# Mutating an antibody Fv against a Lysobacter glyoxalase-like domain-containing protein

Target sequence: MINAHEQSEGRLFLQLYCHDQEQMAQFYESVLPFARVSDYIHGTGGGGEGYRHLVLARKDNGGAQIHLIHAKSWEEKALIGNLHFCVSVRRPLQIREFIEWRGLNVVAYHEAPWQETLVFQDPAGNTVSAVAFAPEVVGCGS

Starting Fv, numbered sequentially along each chain: VH: QVQLQQSGPELVRPGASVKMSCKASGYTSPVYMDHWVKQRPGQALEWIGMITNVSGTVTLNQKFRGKATLNVDKSSNTAYMQLSSLTSEDSAVYYCARSRSPILYWGQGTTLTVSS VL: DIQMTQSPASLSASVGETVTITCRASENVGNSVTWYQQKQGKSPQLLVYNANNLAEGVPSRFSGSGSGTQFSLKINSLQPEDFGGYFCQHRFLDPATFGGGTKLEVK

Backbone model:
């Protein structure tokens, strides 16, 4: 049996390079709806130091995954903070309070009848948009 | 004027549980985070954890997992903290605080004494 | 957990003196450090947030500085009301740990 993360059935993986994997993981777990699905040291069979393999996935469906990668080479460090992506959340305004509590940058906030959007930077400097769409007009259970 | 009113002092026996309250008045924002902080006499502040009102998301200091349980009641604008399996080490003043960064509103503290 | 090492634990000074309190974080916390004043028997009050921003209503004789792992709170020209407890806190990661505190006493 092949044991590789590519065995995920057509999942989208984002690779986020960072200086500190734990910092990033805690941020995504506490501020956004992610949980750790893999966290172990890989590649130690040759007596080397190995690499921490750290993967986050959405709590609600395990869909898109984030691979947090400690940037070691100058090439890898140049990739820190270069991504722009969106995450759906229940209430972007609540996320704004988390961001401000942490002392992180809020880039923009917009609230309209059909969409609420918060744009901020994560600890590595990636630009993240937390988005909520208008609730369904029909409503649950009525 | 935002005010946080905490419940009165508690004297309890070891092994019991206690539930403290923190009622906010004058606060109108649709979102907030409530923090709980412990301070034993003459000692540093300890951050226990926080809870959000929208999702009820709780983040606890690992030191307090199994000890503290945080809840909010949005309809009464009241936060609650329950402490379980009390020992003398739990005797302290407990503060609630509500953040609307950069502003932080504090309650007056609740004194807990655990005595046999 | 990120530890905040605050020094000195106790400090004696006279009215009119300038004092500096420091905090060292065990890991890089960017600028996510907050300073509080706590009078005996009272709840803490915010002085400085994000390392160097004065909270509303705080006198300009207070200032915060630092980034990364080294942070300072400076009080110029001490006034009688400035004596009491001072705490730093990081908010970079959970738990948002406090420093051990500094008791500022009149000499």
């Amino acid at each position: 049996m092949i044991n590789a993360h590519e065995q995920s059935e057509g999942r989208l993986f984002l690779q986020l390079y960072c200086h500190d994997q734990e910092q990033m993981a805690q941020f995504y777990e506490s501020v956004l709806p992610f949980a750790r699905v893999s966290d172990y040291i890989h590649g130690t069979g040759g007596g080397g130091e190995g690499y921490r393999h750290l993967v986050l996935a959405r709590k609600d469906n395990g869909g898109a995954q984030i691979h947090l990668i400690h940037a070691k080479s100058w090439e890898e460090k140049a990739l820190i903070g270069n991504l722009h992506f969106c995450v759906s959340v229940r209430r972007p305004l609540q996320i704004r309070e988390f961001i401000e509590w942490r002392g992180l940058n809020v880039v923009a906030y917009h609230e309209a009848p059909w969409q609420e959007t918060l744009v901020f930077q994560d600890p590595a400097g990636n630009t993240v948009s937390a988005v909520a769409f208008a609730p369904e007009v029909v409503g649950c259970g009525s | 004027q935002v005010q946080l009113q905490q419940s009165g002092p508690e004297l309890v026996r070891p092994g019991a549980s206690v539930k403290m309250s923190c009622k906010a008045s004058g606060y109108t924002s649709p979102v907030y985070m409530d923090h709980w902080v412990k301070q034993r006499p003459g000692q540093a502040l300890e951050w226990i954890g926080m809870i959000t009102n929208v999702s009820g998301t709780v983040t606890l200091n690992q030191k307090f997992r199994g000890k503290a349980t945080l809840n909010v009641d949005k309809s009464s604008n009241t936060a609650y903290m329950q402490l379980s399996s009390l020992t003398s080490e739990d005797s302290a003043v407990y503060y609630c605080a509500r953040s609307r960064s950069p502003i932080l509103y504090w309650g007056q503290g609740t004194t807990l004494t655990v005595s046999s | 957990d990120i530890q905040m090492t605050q020094s000195p634990a106790s400090l004696s000074a006279s009215v009119g003196e300038t004092v500096t309190i420091t905090c060292r974080a065990s890991e890089n916390v960017g600028n996510s450090v907050t300073w509080y004043q706590q009078k005996q028997g009272k709840s803490p009050q915010l002085l400085v947030y994000n390392a160097n921003n004065l909270a509303e209503g705080v006198p300009s004789r207070f200032s915060g500085s630092g980034s990364g792992t080294q942070f300072s709170l400076k009080i110029n020209s001490l006034q009688p009301e400035d004596f009491g407890g001072y705490f730093c806190q990081h908010r970079f990661l959970d738990p948002a740990t406090f420093g051990g505190g500094t008791k500022l006493e009149v000499k």

All structures and binding effects here are computed predictions that experiments would have to confirm.

## Proline in place of VH Thr52

What does a rigid ring do in CDR-H2? The mutant is superior by the score and becomes the reference. Like threonine, proline rests against target Gln94 and Phe98, while VL Leu93 loses target Gln26. The contacts do not explain the gain, though proline may steady the loop.

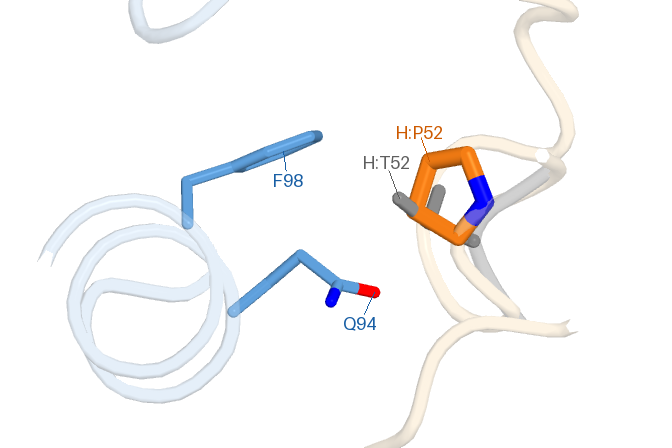
Proline (orange) in place of VH Thr52 (gray), with target Gln94 and Phe98 (blue). The close-ups each come from a single predicted structure, whose polar contacts are dashed; the text goes by what most predictions agree on, which may be fewer bonds.

## Glycine in place of VH Ser101

Does this CDR-H3 side chain matter? The mutant is level by the score, so serine stays. Glycine keeps the backbone hydrogen bond to target Glu97 but loses serine's side-chain bond to it and the contact with target Glu100. VH Ser99 also releases Glu97, suggesting that these side-chain bonds are dispensable.

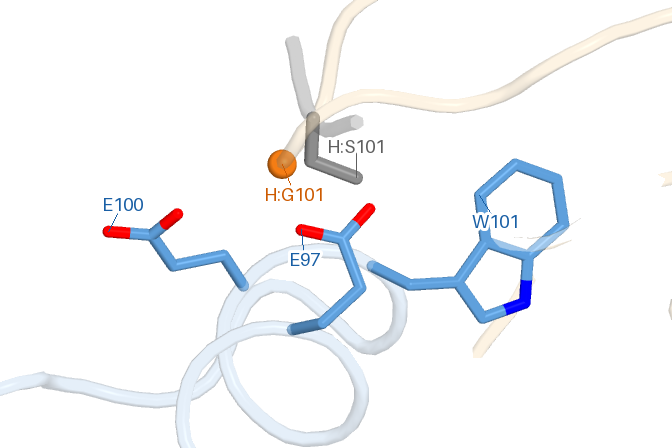
Glycine in place of VH Ser101, with target Glu97, Glu100 and Trp101.

## Serine in place of VH Val54

How does a hydroxyl fare in CDR-H2? By the score it ties with the reference, which keeps valine. Both residues touch target Arg91 and Gln94. Serine adds a hydrogen bond to Gln94 but loses a backbone bond to target Arg90, perhaps an even trade.

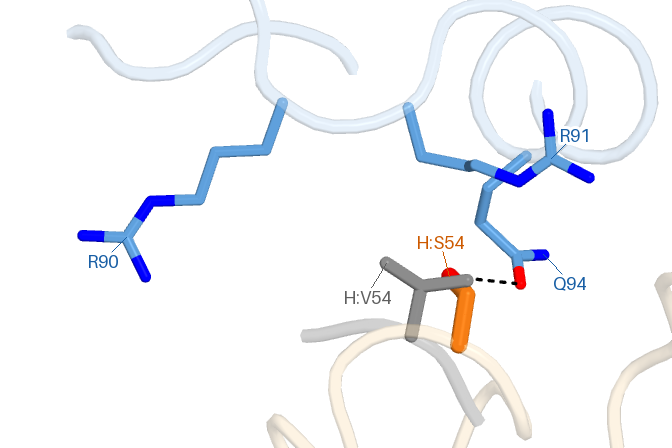
Serine in place of VH Val54, with target Arg90, Arg91 and Gln94.

## Threonine in place of VH Ser99

What does an extra methyl group do in CDR-H3? This mutant is inferior by the score and is dropped. Both residues hydrogen-bond to target Glu97 and lie against target Trp101, so the contacts leave the result unexplained.

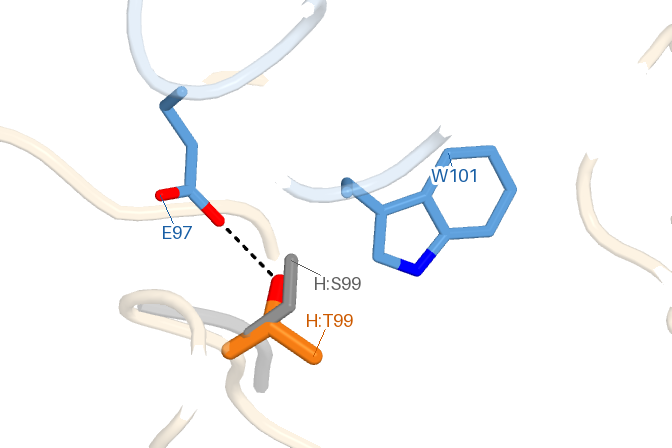
Threonine in place of VH Ser99, with target Glu97 and Trp101.

## Lysine in place of VH Tyr32, glutamate in place of VH Pro52

What follows from adding charges to CDR-H1 and CDR-H2? The pair is inferior by the score and is set aside. Tyrosine grazes target Gln94, whereas lysine finds no lasting partner. Glutamate keeps proline's contacts and hydrogen-bonds to Gln94, but VH Val54 loses hold of that residue. Neither mutation can be blamed alone.

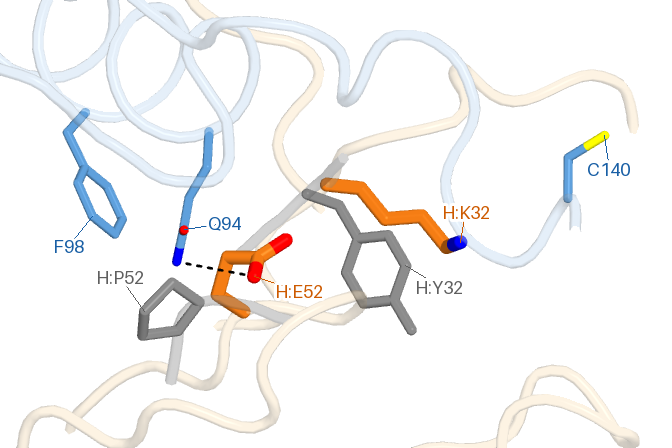
Lysine and glutamate in place of VH Tyr32 and Pro52, with target Gln94 and Phe98.

## Histidine in place of VL Phe92

How does a more polar ring fare in CDR-L3? It is far inferior by the score, and phenylalanine stays. The backbone hydrogen bond to target Arg102 survives, but packing against target Gln23 disappears. This position may need a nonpolar surface.

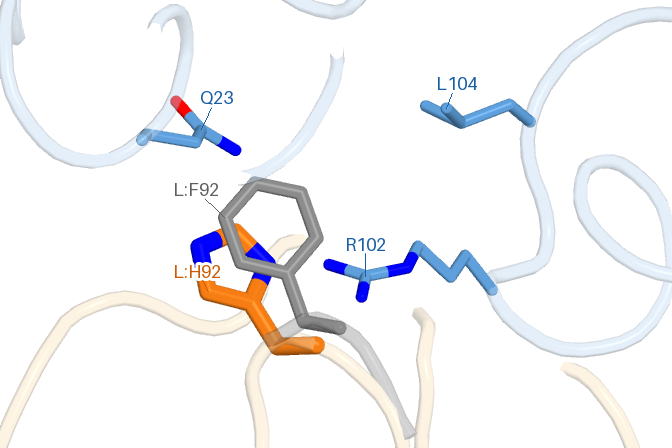
Histidine in place of VL Phe92, with target Gln23, Arg102 and Leu104.

## Histidine in place of VH Arg100

Can histidine stand in for arginine in CDR-H3? By the score the mutant is inferior, so the reference holds. Either residue only brushes target Glu97. Arginine's positive charge might suit that acidic neighbor, but the contacts show no clear cause.

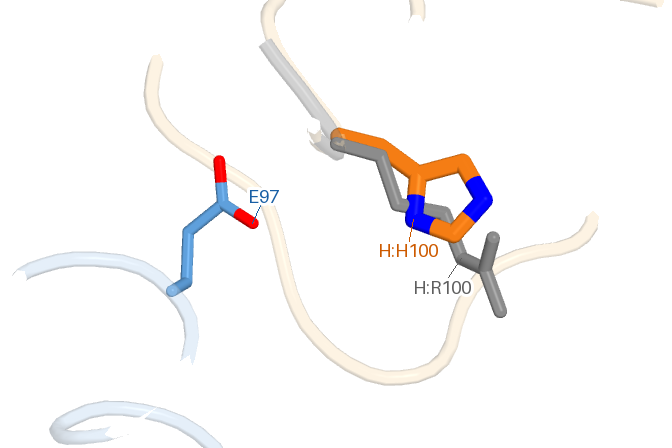
Histidine in place of VH Arg100, with target Glu97.

## Leucine in place of VH Met33

Does branching matter at this CDR-H1 position? The two designs are comparable by the score, and methionine remains. Each side chain lies against target Glu97, Phe98 and Trp101, suggesting that either hydrophobic shape can cover this largely aromatic patch.

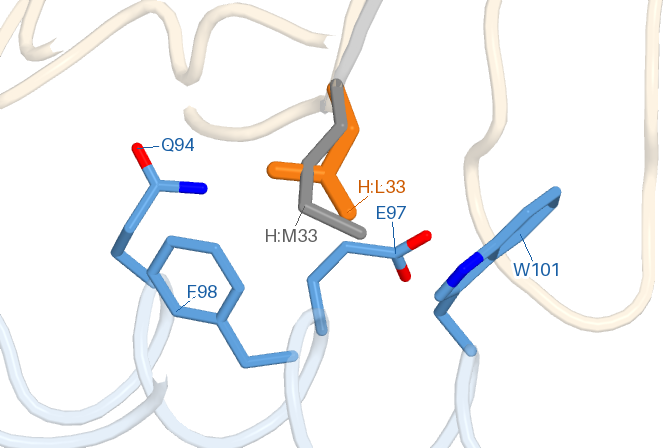
Leucine in place of VH Met33, with target Glu97, Phe98 and Trp101.

## Phenylalanine in place of VH Arg100, tryptophan in place of VL Phe92

What do new aromatics do in both CDR3 loops? The mutant is far inferior by the score and is discarded. VH Phe100, like arginine, skims target Glu97. Tryptophan keeps target Gln23, reaches target Phe27, Arg102, Leu104 and Pro123, and hydrogen-bonds to target Gln26. More contact need not mean stronger predicted binding, although either mutation could be responsible.

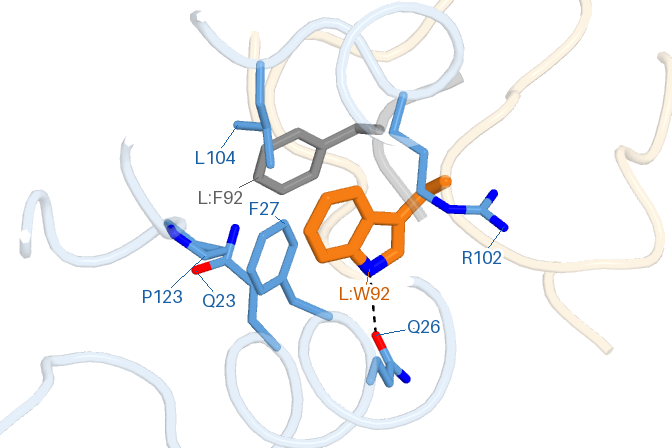
Tryptophan in place of VL Phe92, with target Gln23, Gln26, Phe27, Arg102, Leu104 and Pro123.

## Glutamine in place of VH Ser101

How does a longer polar side chain fare in CDR-H3? It proves inferior by the score and is not kept. Glutamine trades serine's side-chain hydrogen bond to target Glu97 for broader packing across target Glu97, Glu100 and Trp101. Glycine loses that bond without penalty, so bulk is the likelier problem.

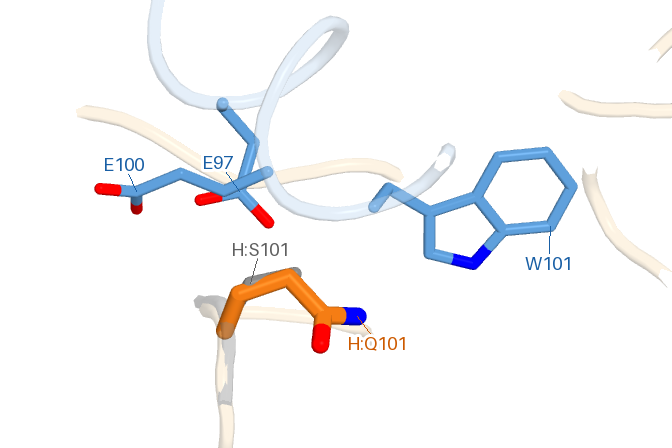
Glutamine in place of VH Ser101, with target Glu97, Glu100 and Trp101.

## Methionine in place of VH Ser101

What about a nonpolar side chain here? Methionine is also inferior by the score, leaving serine in place. It loses the side-chain bond to target Glu97 and touches target Trp101 as well as Glu100. Size, more than polarity, seems to count beside this helix.

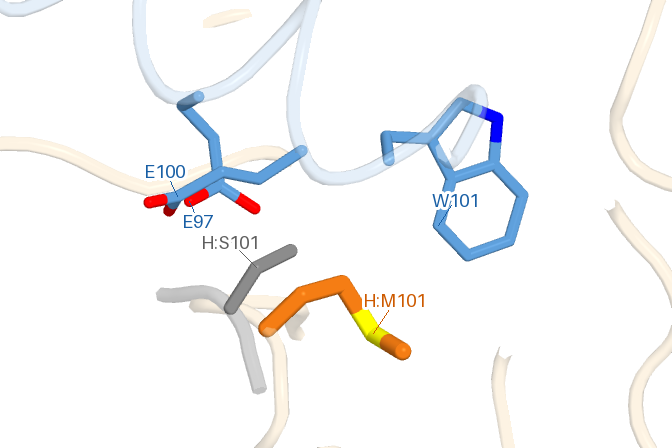
Methionine in place of VH Ser101, with target Glu97, Glu100 and Trp101.

## Leucine in place of VL Gly30

What happens when CDR-L1 gains a side chain? The mutant is superior by the score and takes over as the reference. Glycine has no steady partner, whereas leucine meets target Pro123. VL Phe92 also reaches Pro123, and VL Glu27 and the VL Asn28 backbone hydrogen-bond to target Gln23. Covering the nonpolar proline ring plausibly anchors this edge of the interface.

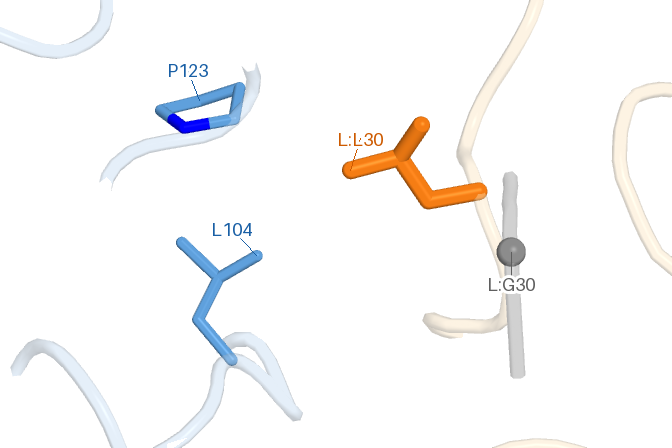
Leucine in place of VL Gly30, with target Leu104 and Pro123.

## Tyrosine in place of VL Ser32

How does CDR-L1 respond to an aromatic ring? By the score the mutant is far inferior, and serine is retained. Serine hydrogen-bonds to the backbone of target Arg102. The mutant cannot be placed reliably on the target, so crowding by tyrosine is only a guess.

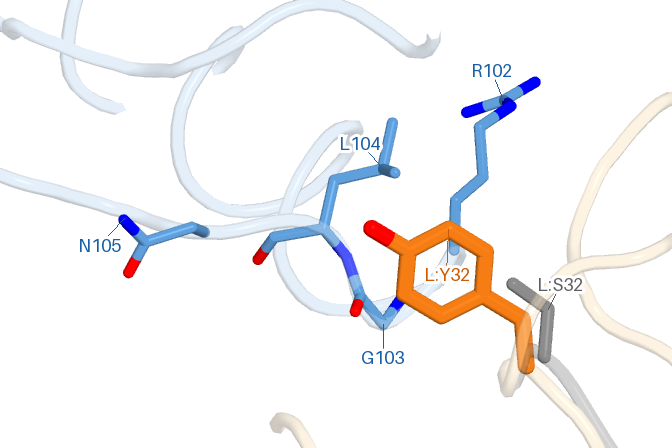
Tyrosine in place of VL Ser32, overlaid on the reference's pose, with target Arg102, Gly103 and Leu104.

## Phenylalanine in place of VH Val31, glutamate in place of VH Arg100

What comes of a CDR-H1 ring plus a CDR-H3 charge reversal? The combination is far inferior by the score and is dropped. Phenylalanine touches target Leu93 and Gln94, as valine does. Glutamate removes a positive charge near target Arg96 but puts a negative one beside target Glu97. Repulsion there is possible, but neither mutation is tested alone.

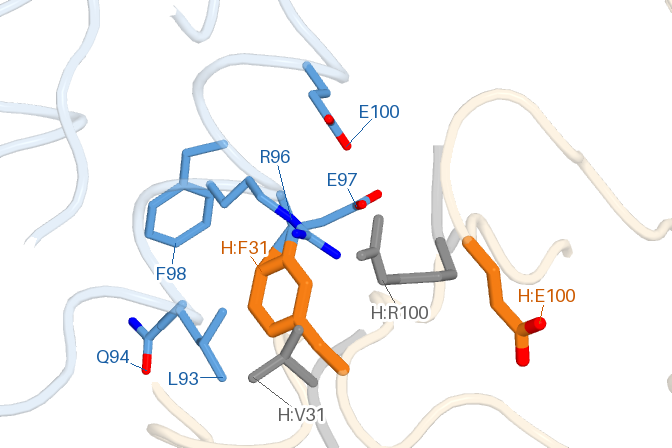
Phenylalanine and glutamate in place of VH Val31 and Arg100, with target Leu93, Gln94, Arg96 and Glu97.

## Tyrosine in place of VL Glu27

What does removing a CDR-L1 charge do? The result is inferior by the score, so glutamate stays. Glutamate sits near the like-charged target Asp20 and hydrogen-bonds to target Gln23. Tyrosine packs against and hydrogen-bonds to Asp20 but gives up Gln23, possibly the more useful partner.

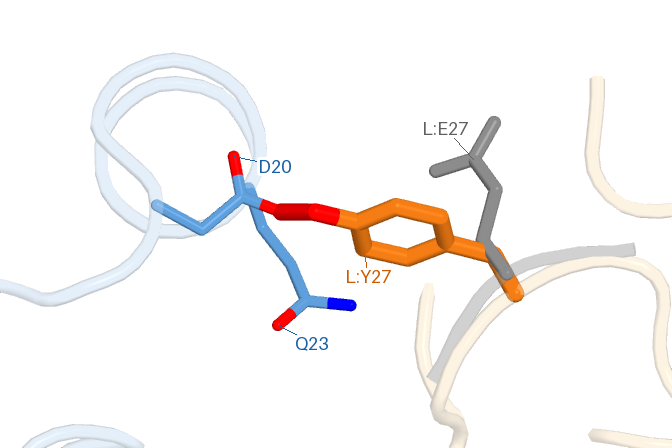
Tyrosine in place of VL Glu27, with target Asp20 and Gln23.

## Glycine in place of VH Ser101, leucine in place of VL Phe92

How do smaller residues fare in both CDR3 loops? This mutant is superior by the score, and both mutations enter the reference. Of serine's contacts, glycine keeps only the backbone bond to target Glu97. Leucine retains target Gln23 and the backbone bond to target Arg102, exchanging target Pro123 for target Leu104. Meanwhile, VH Leu104 reaches target Trp101.

Leucine may fit this nonpolar patch better, but glycine's earlier tie comes from a different reference, so the credit stays with the pair.

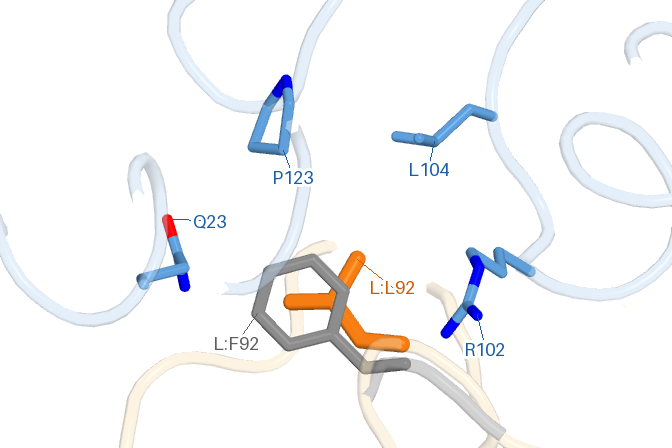
Leucine in place of VL Phe92, with target Gln23, Arg102, Leu104 and Pro123.

## Leucine in place of VH Gly101, glutamate in place of VL Asp94

And what of longer residues in these loops? The pair is inferior by the score, and the reference stands. Leucine touches target Glu100 and Trp101 but loses the backbone bond to target Glu97, and VH Leu104 leaves Trp101. Glutamate preserves the salt bridge to target Arg102. Excess bulk at VH position 101 would fit earlier results, though it is not isolated here.

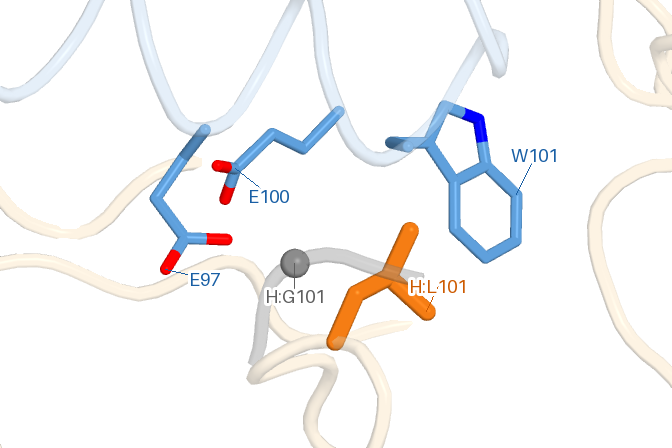
Leucine in place of VH Gly101, with target Glu97, Glu100 and Trp101.

## The resulting design and what the predictions favor

The best design carries VH Pro52, VH Gly101, VL Leu30 and VL Leu92. It is far superior to the start by the score, and its interface is confidently predicted.

Final Fv: VH: QVQLQQSGPELVRPGASVKMSCKASGYTSPVYMDHWVKQRPGQALEWIGMIPNVSGTVTLNQKFRGKATLNVDKSSNTAYMQLSSLTSEDSAVYYCARSRGPILYWGQGTTLTVSS VL: DIQMTQSPASLSASVGETVTITCRASENVLNSVTWYQQKQGKSPQLLVYNANNLAEGVPSRFSGSGSGTQFSLKINSLQPEDFGGYFCQHRLLDPATFGGGTKLEVK

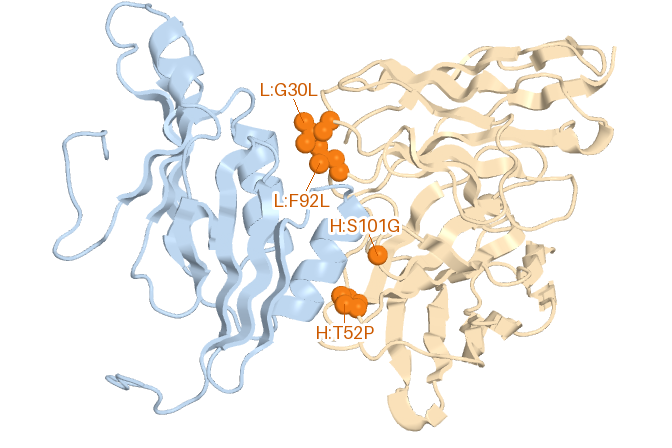
The final complex, with the target pale blue, the binder pale orange and the mutated side chains as orange spheres.

The predictions favor mostly nonpolar cover for the target helix bearing Gln94, Phe98 and Trp101. VH Val31, Pro52 and methionine or leucine at VH position 33 supply it, with VH His35, Ser99 and Leu104 and VL Arg91 gathered around Trp101. Glycine or serine suits VH position 101, whose backbone bonds to target Glu97.

In VL, the favored design holds target Arg102 through Ser32, the acidic Asp94 and the Leu92 backbone, while Leu30 and Leu92 cover target Pro123 and Leu104. VL Glu27 and VH Arg100 appear worth keeping despite nearby like charges.

The predictions disfavor long side chains at VH position 101, threonine at VH position 99, tyrosine at VL position 32, and histidine or possibly tryptophan at VL position 92. Added bulk appears useful at VL position 30, where it creates a missing contact, but extra contacts alone are a poor guide to predicted affinity.